Substitutions in a minibinder directed at a minor capsid protein

A loop proline, offering its rigid nonpolar ring to the binder, marked one part of the site on the target, a minor capsid protein. The rest included strands rich in leucine, isoleucine and valine, further loops, and a helical stretch bearing acidic side chains. The binder was an 83-residue minibinder. All structures and outcomes described here were computed predictions, not measurements.

Target sequence: MSLDFLDSVMDAIENNVDLKDMKLRTAILKPESIALLLTPNNDKQGYQDGSYERSFSFNLNASSKQEMKVIDVLNAISAYFDNAEIDSIQSQNGSFVLEDKETTSVTNIVSVSDDGTFIYSAGFKIKLYIESEEK

Starting binder sequence: SISLKQMASLIKEEVKEFVDENMNADAVEVYGNPYSGVYVVFVYSEDGLVTEEDIEKLREFLEEKFPDEDIEIKLYLILPLRN

The predicted pose of the binder on its target:
């Protein structure tokens, strides 16, 4: 059973936030896209029954020539992420239960290129409970 | 004086050379923030083989090579969950 939390988070965002035609991806950032990119602070806490908790940190980096579009989309994602109920983001295969979510950094500018492309970023963290495979 | 783009390009050249010789990164990008004067280096790892120790070595190299510049490094892990 593979851990499907990235799909669940991306589906939740795509279903609840107007991304203004920007593509949400788990790949290297490209123009007119939002990249969900994991960072290394991925803590794990195990229990005697083989279940464990695991935290994942990630950034959403967004790129466009339209600065207000990028800001508005990331702010809308952050507002959704802050306000969504924990149980509204669920695994499709039963591989995890979401225990906690938080915005770790507000929308902030990364760069403006000389061709007029803006990059903004926002940071997030989730905590998952993962049951033992040996029920 | 050197523009943000010119400095970002110089940093990227040094980062690419260091990364190619010293770690198993899939891509690097360098961006300049005109409001803070900070340069941000993105190091992408698709297989998770780049470690935080590798990033610390890169940081030390860049501090030596560009002692007057404010450089931050972000390690991003790319998982192929959506194709």
């Amino acid at each position: 059973m593979s851990l499907d939390f990235l799909d669940s988070v991306m589906d939740a965002i795509e279903n609840n936030v107007d991304l203004k035609d920007m593509k949400l991806r788990t790949a290297i950032l490209k123009p007119e896209s939002i990249a969900l990119l994991l960072t290394p602070n991925n803590d794990k806490q195990g229990y005697q029954d083989g279940s464990y908790e695991r935290s994942f940190s990630f950034n959403l980096n967004a790129s466009s020539k339209q600065e207000m579009k990028v800001i508005d989309v990331l702010n809308a994602i952050s507002a959704y992420f802050d306000n969504a109920e924990i149980d509204s983001i669920q695994s499709q295969n039963g591989s995890f239960v979401l225990e906690d979510k938080e915005t770790t950094s507000v929308t902030n500018i990364v760069s403006v290129s000389d061709d007029g492309t803006f990059i903004y970023s926002a940071g997030f963290k989730i905590k998952l409970y993962i049951e033992s495979e040996e029920k | 004086s050197i523009s943000l783009k010119q400095m970002a390009s110089l940093i990227k050249e040094e980062v690419k050379e260091f990364v190619d010789e010293n770690m198993n990164a899939d891509a690097v990008e360098v961006y300049g923030n005109p409001y803070s004067g900070v340069y941000v280096v993105f190091v992408y790892s698709e297989d998770g083989l780049v470690t935080e120790e590798d990033i610390e070595k890169l940081r030390e190299f860049l501090e030596e090579k560009f002692p007057d510049e404010d450089i931050e490094i972000k390690l991003y892990l790319i998982l192929p969950l959506r194709n």

Each candidate was made from the running best, initially the starting design, and its substitutions were carried forward only where stated. All substitutions were in the binder.

Candidate 1 carried Tyr31His/Leu75Ile, at strand positions that lay against target Ser111 and Ile119 and against target Pro40, respectively. It was predicted to bind far less avidly than the starting design. It could not be placed reliably on the target, although a smaller, more polar ring may have covered target Ile119 poorly.

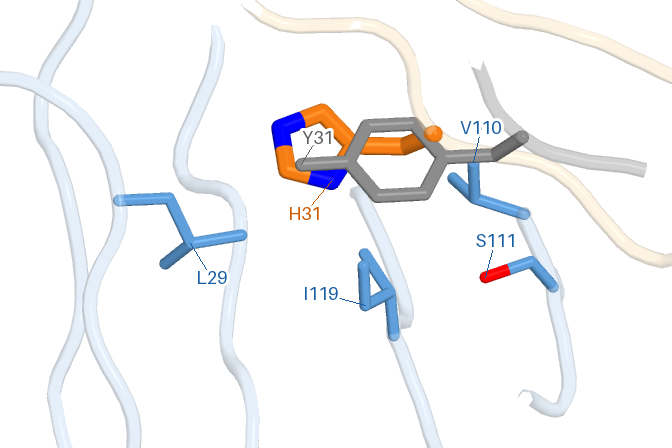
Tyr31His laid onto the earlier pose, with the old side chain gray, the new one orange, and target Leu29, Val110, Ser111 and Ile119 blue. The close-ups each come from a single predicted structure, whose polar contacts are dashed; the description keeps to bonds found in a majority of the models.

Candidate 2, Phe42Gly/Leu75Met, removed a second-strand ring that grazed target Asn61 and Val110 and changed the leucine beside target Pro40. Modelled binding was much looser. No dependable binding arrangement emerged. Glycine suits strands poorly and may have destabilized the binder's sheet.

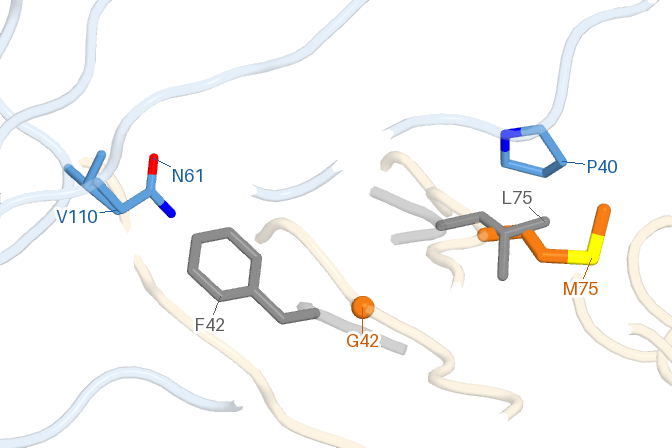
Leu75Met and Phe42Gly with target Pro40, Asn61 and Val110.

Candidate 3 was Asn33His/Leu77Ile/Arg82Lys. Binder Asn33 and Leu77 had hydrogen-bonded to the target backbone at Ile109 and Leu38, while binder Arg82, in the terminal loop, formed salt bridges with target Asp11 and Glu14. The computed effect was strongly unfavorable for binding. With the complex left uncertain, no particular contact explained the loss.

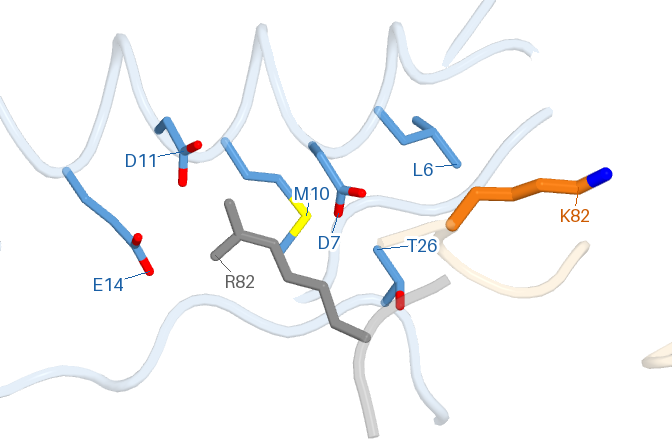
Arg82Lys laid onto the earlier pose, near target Asp7, Met10, Asp11 and Glu14.

Candidate 4, Tyr44Ile/Ile78Gln/Leu81Asn, replaced a second-strand tyrosine touching target Ile28 and Leu37, a third-strand isoleucine touching target Ala27 and Ile28, and a loop leucine touching target Leu6. It behaved in the prediction as a severely compromised binder. Its position was unresolved, perhaps because polar amides were poor partners for these nonpolar surfaces.

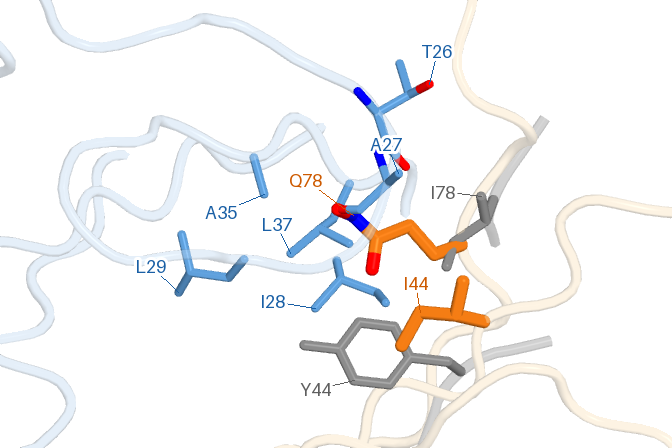
Ile78Gln and Tyr44Ile with target Ala27, Ile28 and Leu37.

Candidate 5, Tyr44Phe/Ile78Ala, trimmed the two side chains that met around target Ile28. Compared with the running best, it showed a large loss of predicted affinity. No trustworthy complex was obtained, and either the missing hydroxyl or the reduced hydrophobic bulk could have been responsible.

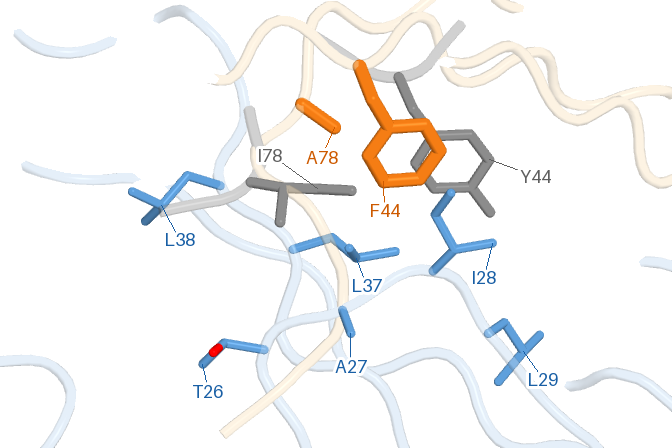
Tyr44Phe and Ile78Ala laid onto the earlier pose, beside target Ala27, Ile28 and Leu37.

Candidate 6 carried Arg59Gln/Leu75Ile/Leu77Asn. Binder Arg59, in the second helix, had no lasting target contact, whereas the leucines rested on target Pro40 and Leu38. The variant was expected to bind less avidly. Binder Asn77 kept the backbone hydrogen bond to target Leu38 but lost the packing, and binder Glu52 left target Pro40, which the new isoleucine still touched. Thinner nonpolar contact was a plausible cause.

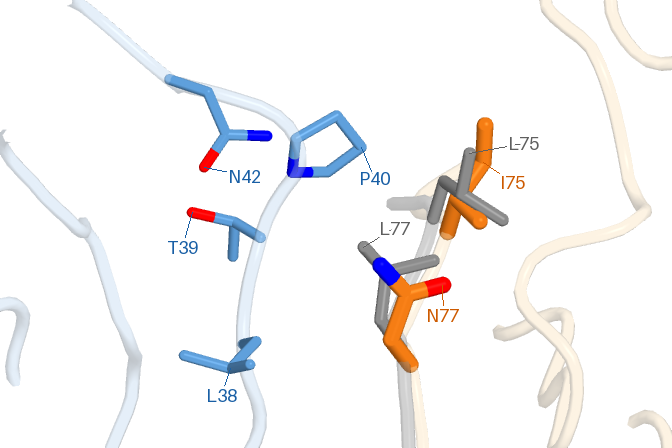
Leu77Asn and Leu75Ile with target Leu38, Thr39 and Pro40.

Candidate 7, Phe42Gln/Tyr76Trp/Arg82His, changed the lightly engaged phenylalanine, the salt-bridging arginine and a third-strand tyrosine. That tyrosine had lain over target Leu37 and Thr39 and hydrogen-bonded to target Asn59 and Asn61. Predicted binding was far looser than for the running best. The interface could not be defined, but tryptophan lacks tyrosine's hydroxyl and histidine is mostly uncharged, so both sets of polar contacts may have suffered.

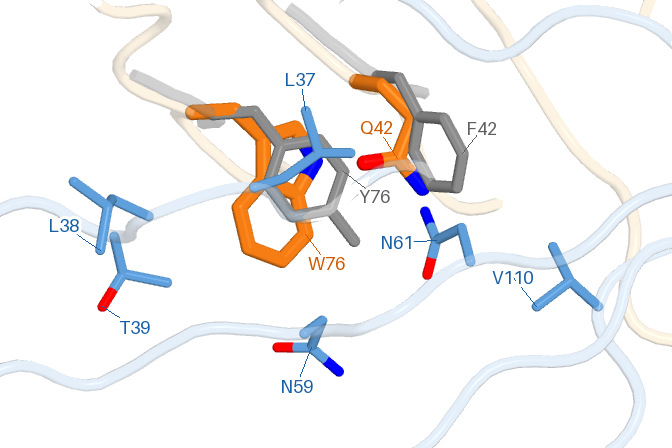
Tyr76Trp and Phe42Gln with target Leu37, Thr39, Asn59 and Asn61.

Candidate 8, Tyr44His/Leu81His/Arg82Ser, altered the tyrosine over target Ile28 and Leu37 and two loop residues facing target Leu6, Met10, Asp11 and Glu14. The modelled effect on binding was highly unfavorable. Placement was again unreliable, possibly because hydrophobic surface and a positive charge were removed together.

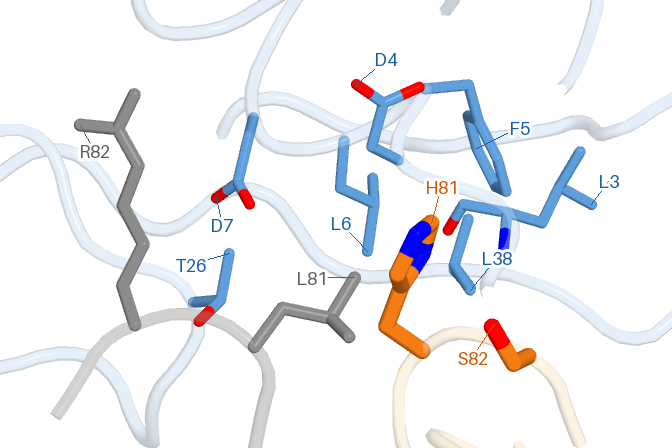
Arg82Ser and Leu81His laid onto the earlier pose, near target Leu6, Asp7 and Thr26.

Candidate 9 was Gly32Ser/Glu52Met/Leu81Gly. The first-strand glycine had skimmed target Val110, Ser111 and Val112, the second-helix glutamate had touched target Pro40, and the leucine had touched target Leu6. The variant was modelled as an improved binder and became the running best. Binder Ser32 remained in slight contact, Met52 rested on the target proline, and Gly81 only brushed target Asp7 and Thr26. Methionine may have suited the proline ring better than a charged side chain, although its contribution was not isolated.

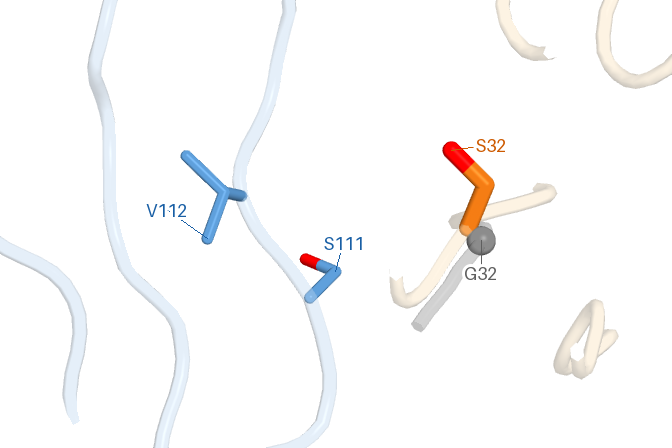
Gly32Ser with target Ser111 and Val112.

Candidate 10, Tyr31Trp/Pro34Phe, enlarged the strand residue over target Ser111 and Ile119 and the loop residue over target Val112. Predicted affinity fell sharply relative to the new running best. Both rings kept those partners, while binder Ile78 lost target Ala27 and binder Leu79 gained a hydrogen bond to target Thr26. Added bulk or lost proline rigidity may have shifted the fit.

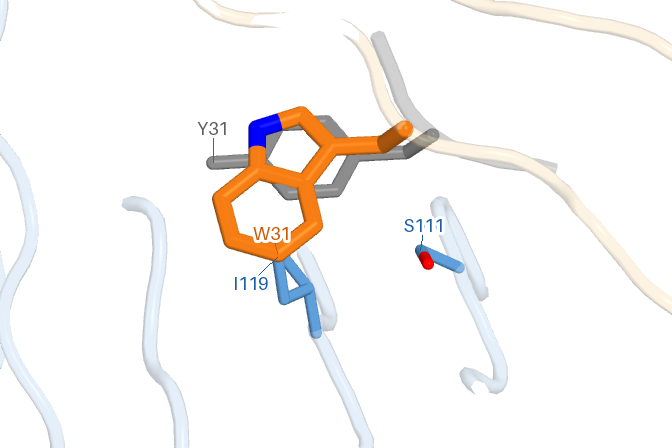
Tyr31Trp with target Ser111 and Ile119.

Candidate 11, Lys5Ala/Tyr31Pro/Ser32Ala, changed a first-helix lysine salt-bridged to target Asp114 and two strand residues near target Ser111. It was expected to bind much less avidly. The salt bridge disappeared, and binder Pro31 touched target Val110 in place of Ser111 and Ile119. These losses, with proline's poor fit in strands, probably outweighed a new backbone hydrogen bond between binder Asn33 and target Val110.

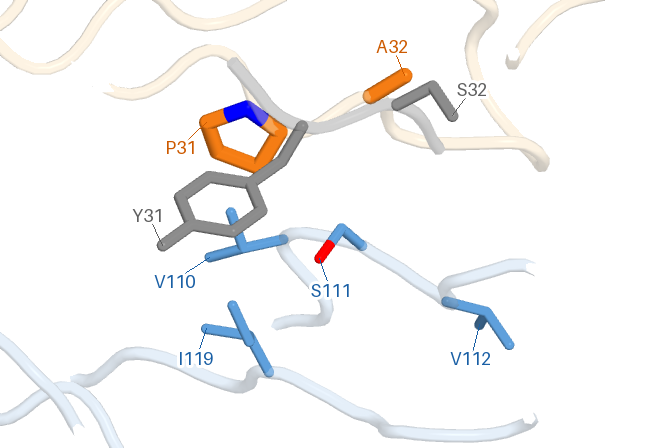
Tyr31Pro and Ser32Ala with target Val110, Ser111, Val112 and Ile119.

Candidate 12, Val40Thr/Met52Glu/Leu75Tyr, replaced a second-strand valine without a regular target partner and both residues adjoining target Pro40. Computed binding was looser. Binder Thr40 reached target Val110, binder Leu77 settled against target Leu38 and the tyrosine touched the proline, but the restored glutamate made no persistent contact. This was consistent with a preference for methionine there, though the bulkier tyrosine could also have contributed.

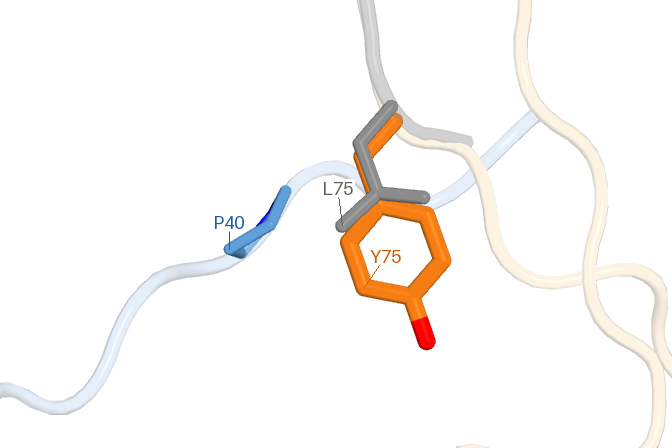
Leu75Tyr with target Pro40.

Candidate 13 carried Ser32Ala/Leu77Ile. The serine had only skirted target Val110 to Val112, and the leucine had shared a backbone hydrogen bond with target Leu38. The predicted effect was favorable for binding, and both substitutions entered the running best. Their own contacts were unchanged and did not explain the gain, but binder Asn83 acquired a backbone-mediated hydrogen bond with target Arg25. Isoleucine's preference for strands may have helped.

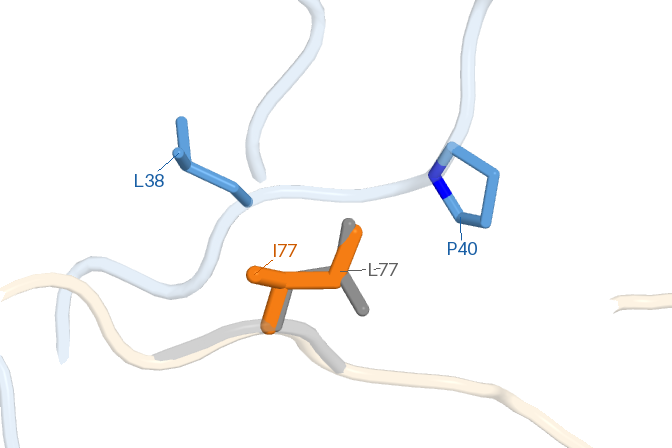
Leu77Ile with target Leu38 and Pro40.

Candidate 14, Tyr35Phe/Ile78Ala/Asn83Met, changed a loop tyrosine against target Ile109, the isoleucine against target Ala27 and the terminal residue bonded to target Arg25. It was modelled as a badly compromised binder. The phenylalanine retained its contact, but the alanine scarcely reached the target and the methionine had no stable partner. Either of those two losses could have accounted for the decline.

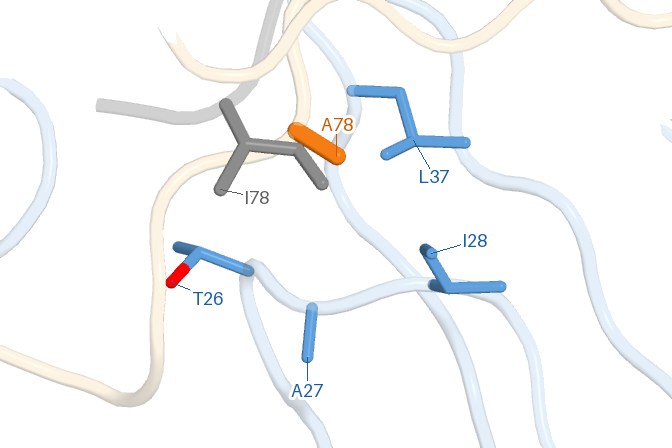
Ile78Ala with target Thr26, Ala27, Ile28 and Leu37.

Candidate 15, Tyr44Phe/Ile77Asn/Ile78Ala, altered strand residues that together engaged target Ala27, Ile28, Leu37 and Leu38. Against the running best, it showed a steep loss of computed affinity. It could not be positioned with confidence, echoing candidate 5 and suggesting that the shared Tyr44Phe/Ile78Ala pair was poorly tolerated.

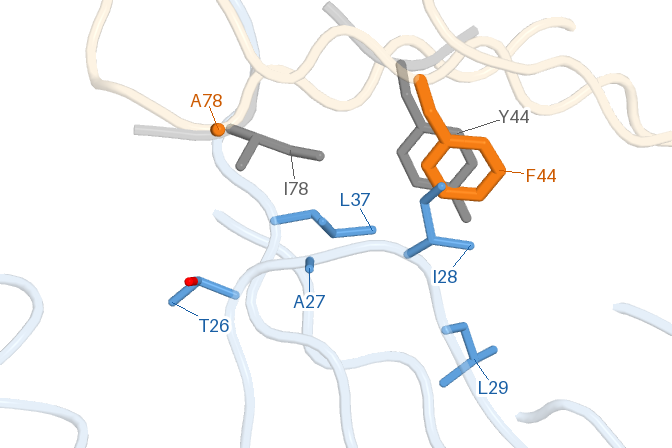
Tyr44Phe and Ile78Ala with target Ala27, Ile28 and Leu37.

Candidate 16 was Lys5Phe/Ala32Val/Leu79Arg. The lysine had paired with target Asp114, the alanine had grazed target Val110 to Val112, and the loop leucine had lain against target Leu6 and Leu38. The variant was predicted to bind more avidly and became the running best. Binder Phe5 covered target Ser113 and Asp114, and binder Val32 formed a backbone hydrogen bond with target Val112. Binder Arg79 kept the leucine's packing and bonded to target Thr26 through the backbone, as binder Arg82 lost its bonds to that threonine. Binder Ile77 also gained packing against target Leu38. Valine may have steadied the strand pairing while arginine's long aliphatic stem stood in for leucine.

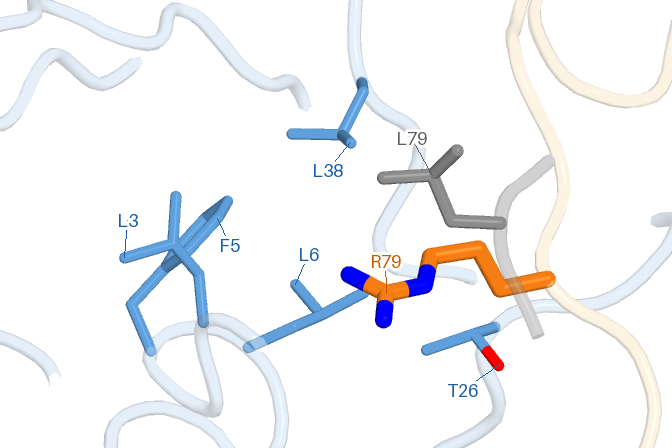
Leu79Arg with target Leu6, Thr26 and Leu38.

Candidate 17, Val32Ala/Phe42Leu/Tyr44Phe, changed the valine bonded to target Val112, the ring near target Asn61 and Val110, and the tyrosine over target Ile28 and Leu37. Modelled binding was far looser. Binder Phe44 preserved the packing, but the bond to target Val112 vanished, binder Tyr76 lost its hydrogen bonds to target Asn59 and Asn61, and binder Met52 left target Pro40. Binder Leu42 made no lasting contact. Such scattered losses suggested a shift in how the sheet sat.

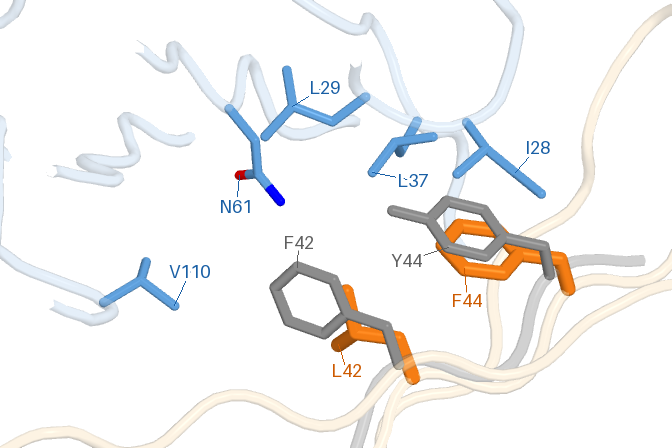
Tyr44Phe and Phe42Leu with target Ile28, Leu37, Asn61 and Val110.

Candidate 18, Tyr44Pro/Leu75Phe/Arg79Val, replaced the same tyrosine, the leucine at target Pro40 and the arginine at target Leu6, Thr26 and Leu38. The computed effect was very unfavorable for binding. No credible binding geometry was found. Proline cannot donate a backbone hydrogen bond and may have disrupted the binder's second strand.

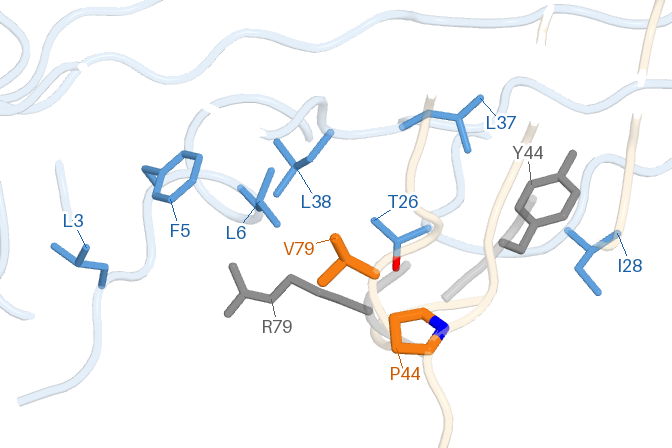
Arg79Val and Tyr44Pro with target Leu6, Thr26, Ile28, Leu37 and Leu38.

Candidate 19, Phe5Lys/Tyr44Asn/Arg79Thr, changed the ring over target Ser113 and Asp114, the tyrosine over target Ile28 and Leu37, and the arginine spanning target Leu6 and Leu38. It behaved in the prediction as a greatly weakened binder. The salt bridge to target Asp114 returned and some contacts appeared elsewhere, but binder Asn44 and Thr79 lost target Leu37 and Leu38, respectively, and the backbone bond to target Val112 was gone. The shorter polar side chains probably covered the two target leucines poorly.

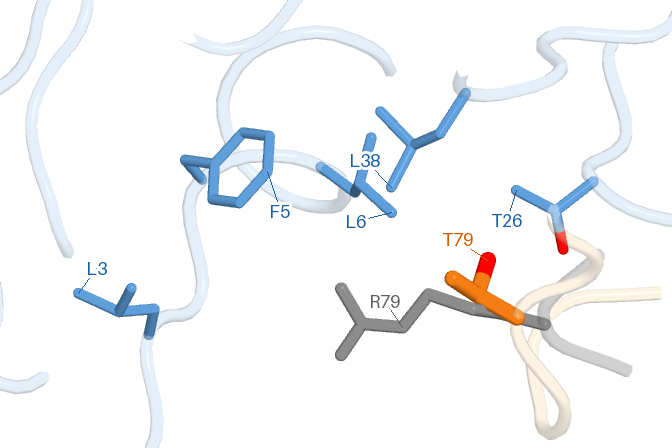
Arg79Thr with target Leu6, Thr26 and Leu38.

The best design overall was candidate 16, which was predicted to bind far better than the starting design. It carried Lys5Phe/Gly32Val/Glu52Met/Leu77Ile/Leu79Arg/Leu81Gly, accumulated through candidates 9, 13 and 16, and its interface was modelled with confidence.

Final binder sequence: SISLFQMASLIKEEVKEFVDENMNADAVEVYVNPYSGVYVVFVYSEDGLVTMEDIEKLREFLEEKFPDEDIEIKLYIIRPGRN

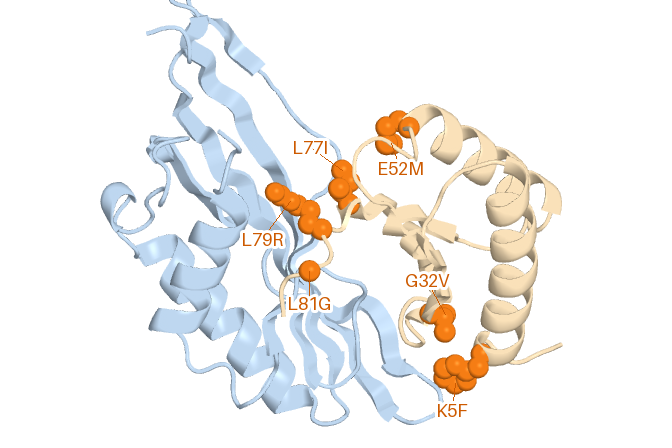
The final complex, with the target pale blue, the binder pale orange and side chains that differ from the start as orange spheres.

The predictions favored a binder whose backbone hydrogen-bonded to target Val112, Leu38 and Thr26. In the best design, these bonds came from the strand-favoring binder residues Val32 and Ile77 and from binder Arg79, whose long side chain also reached target Leu6 and Leu38. Around them, the favored packing placed binder Tyr31 on target Ile119, binder Tyr44 on target Ile28 and Leu37, binder Ile78 on target Ala27, and the nonpolar binder pair Met52 and Leu75 on target Pro40. The favored polar partners were binder Tyr76 for target Asn59 and Asn61, and the positively charged binder Arg82 for target Asp7, Asp11 and Glu14. The salt bridge to target Asp114 and the leucine at binder position 81 appeared dispensable.

Because substitutions always came in groups, these preferences remained inferences. The predictions disfavored every combination that replaced binder Tyr31, Phe42, Tyr44, Leu75, Tyr76, Ile78 or Arg82, even conservatively. They also argued against proline in the binder's strands and against short or polar replacements, such as alanine at binder position 78 or asparagine at 44 and 77, facing the target's hydrophobic patch at Ala27, Ile28, Leu37 and Leu38.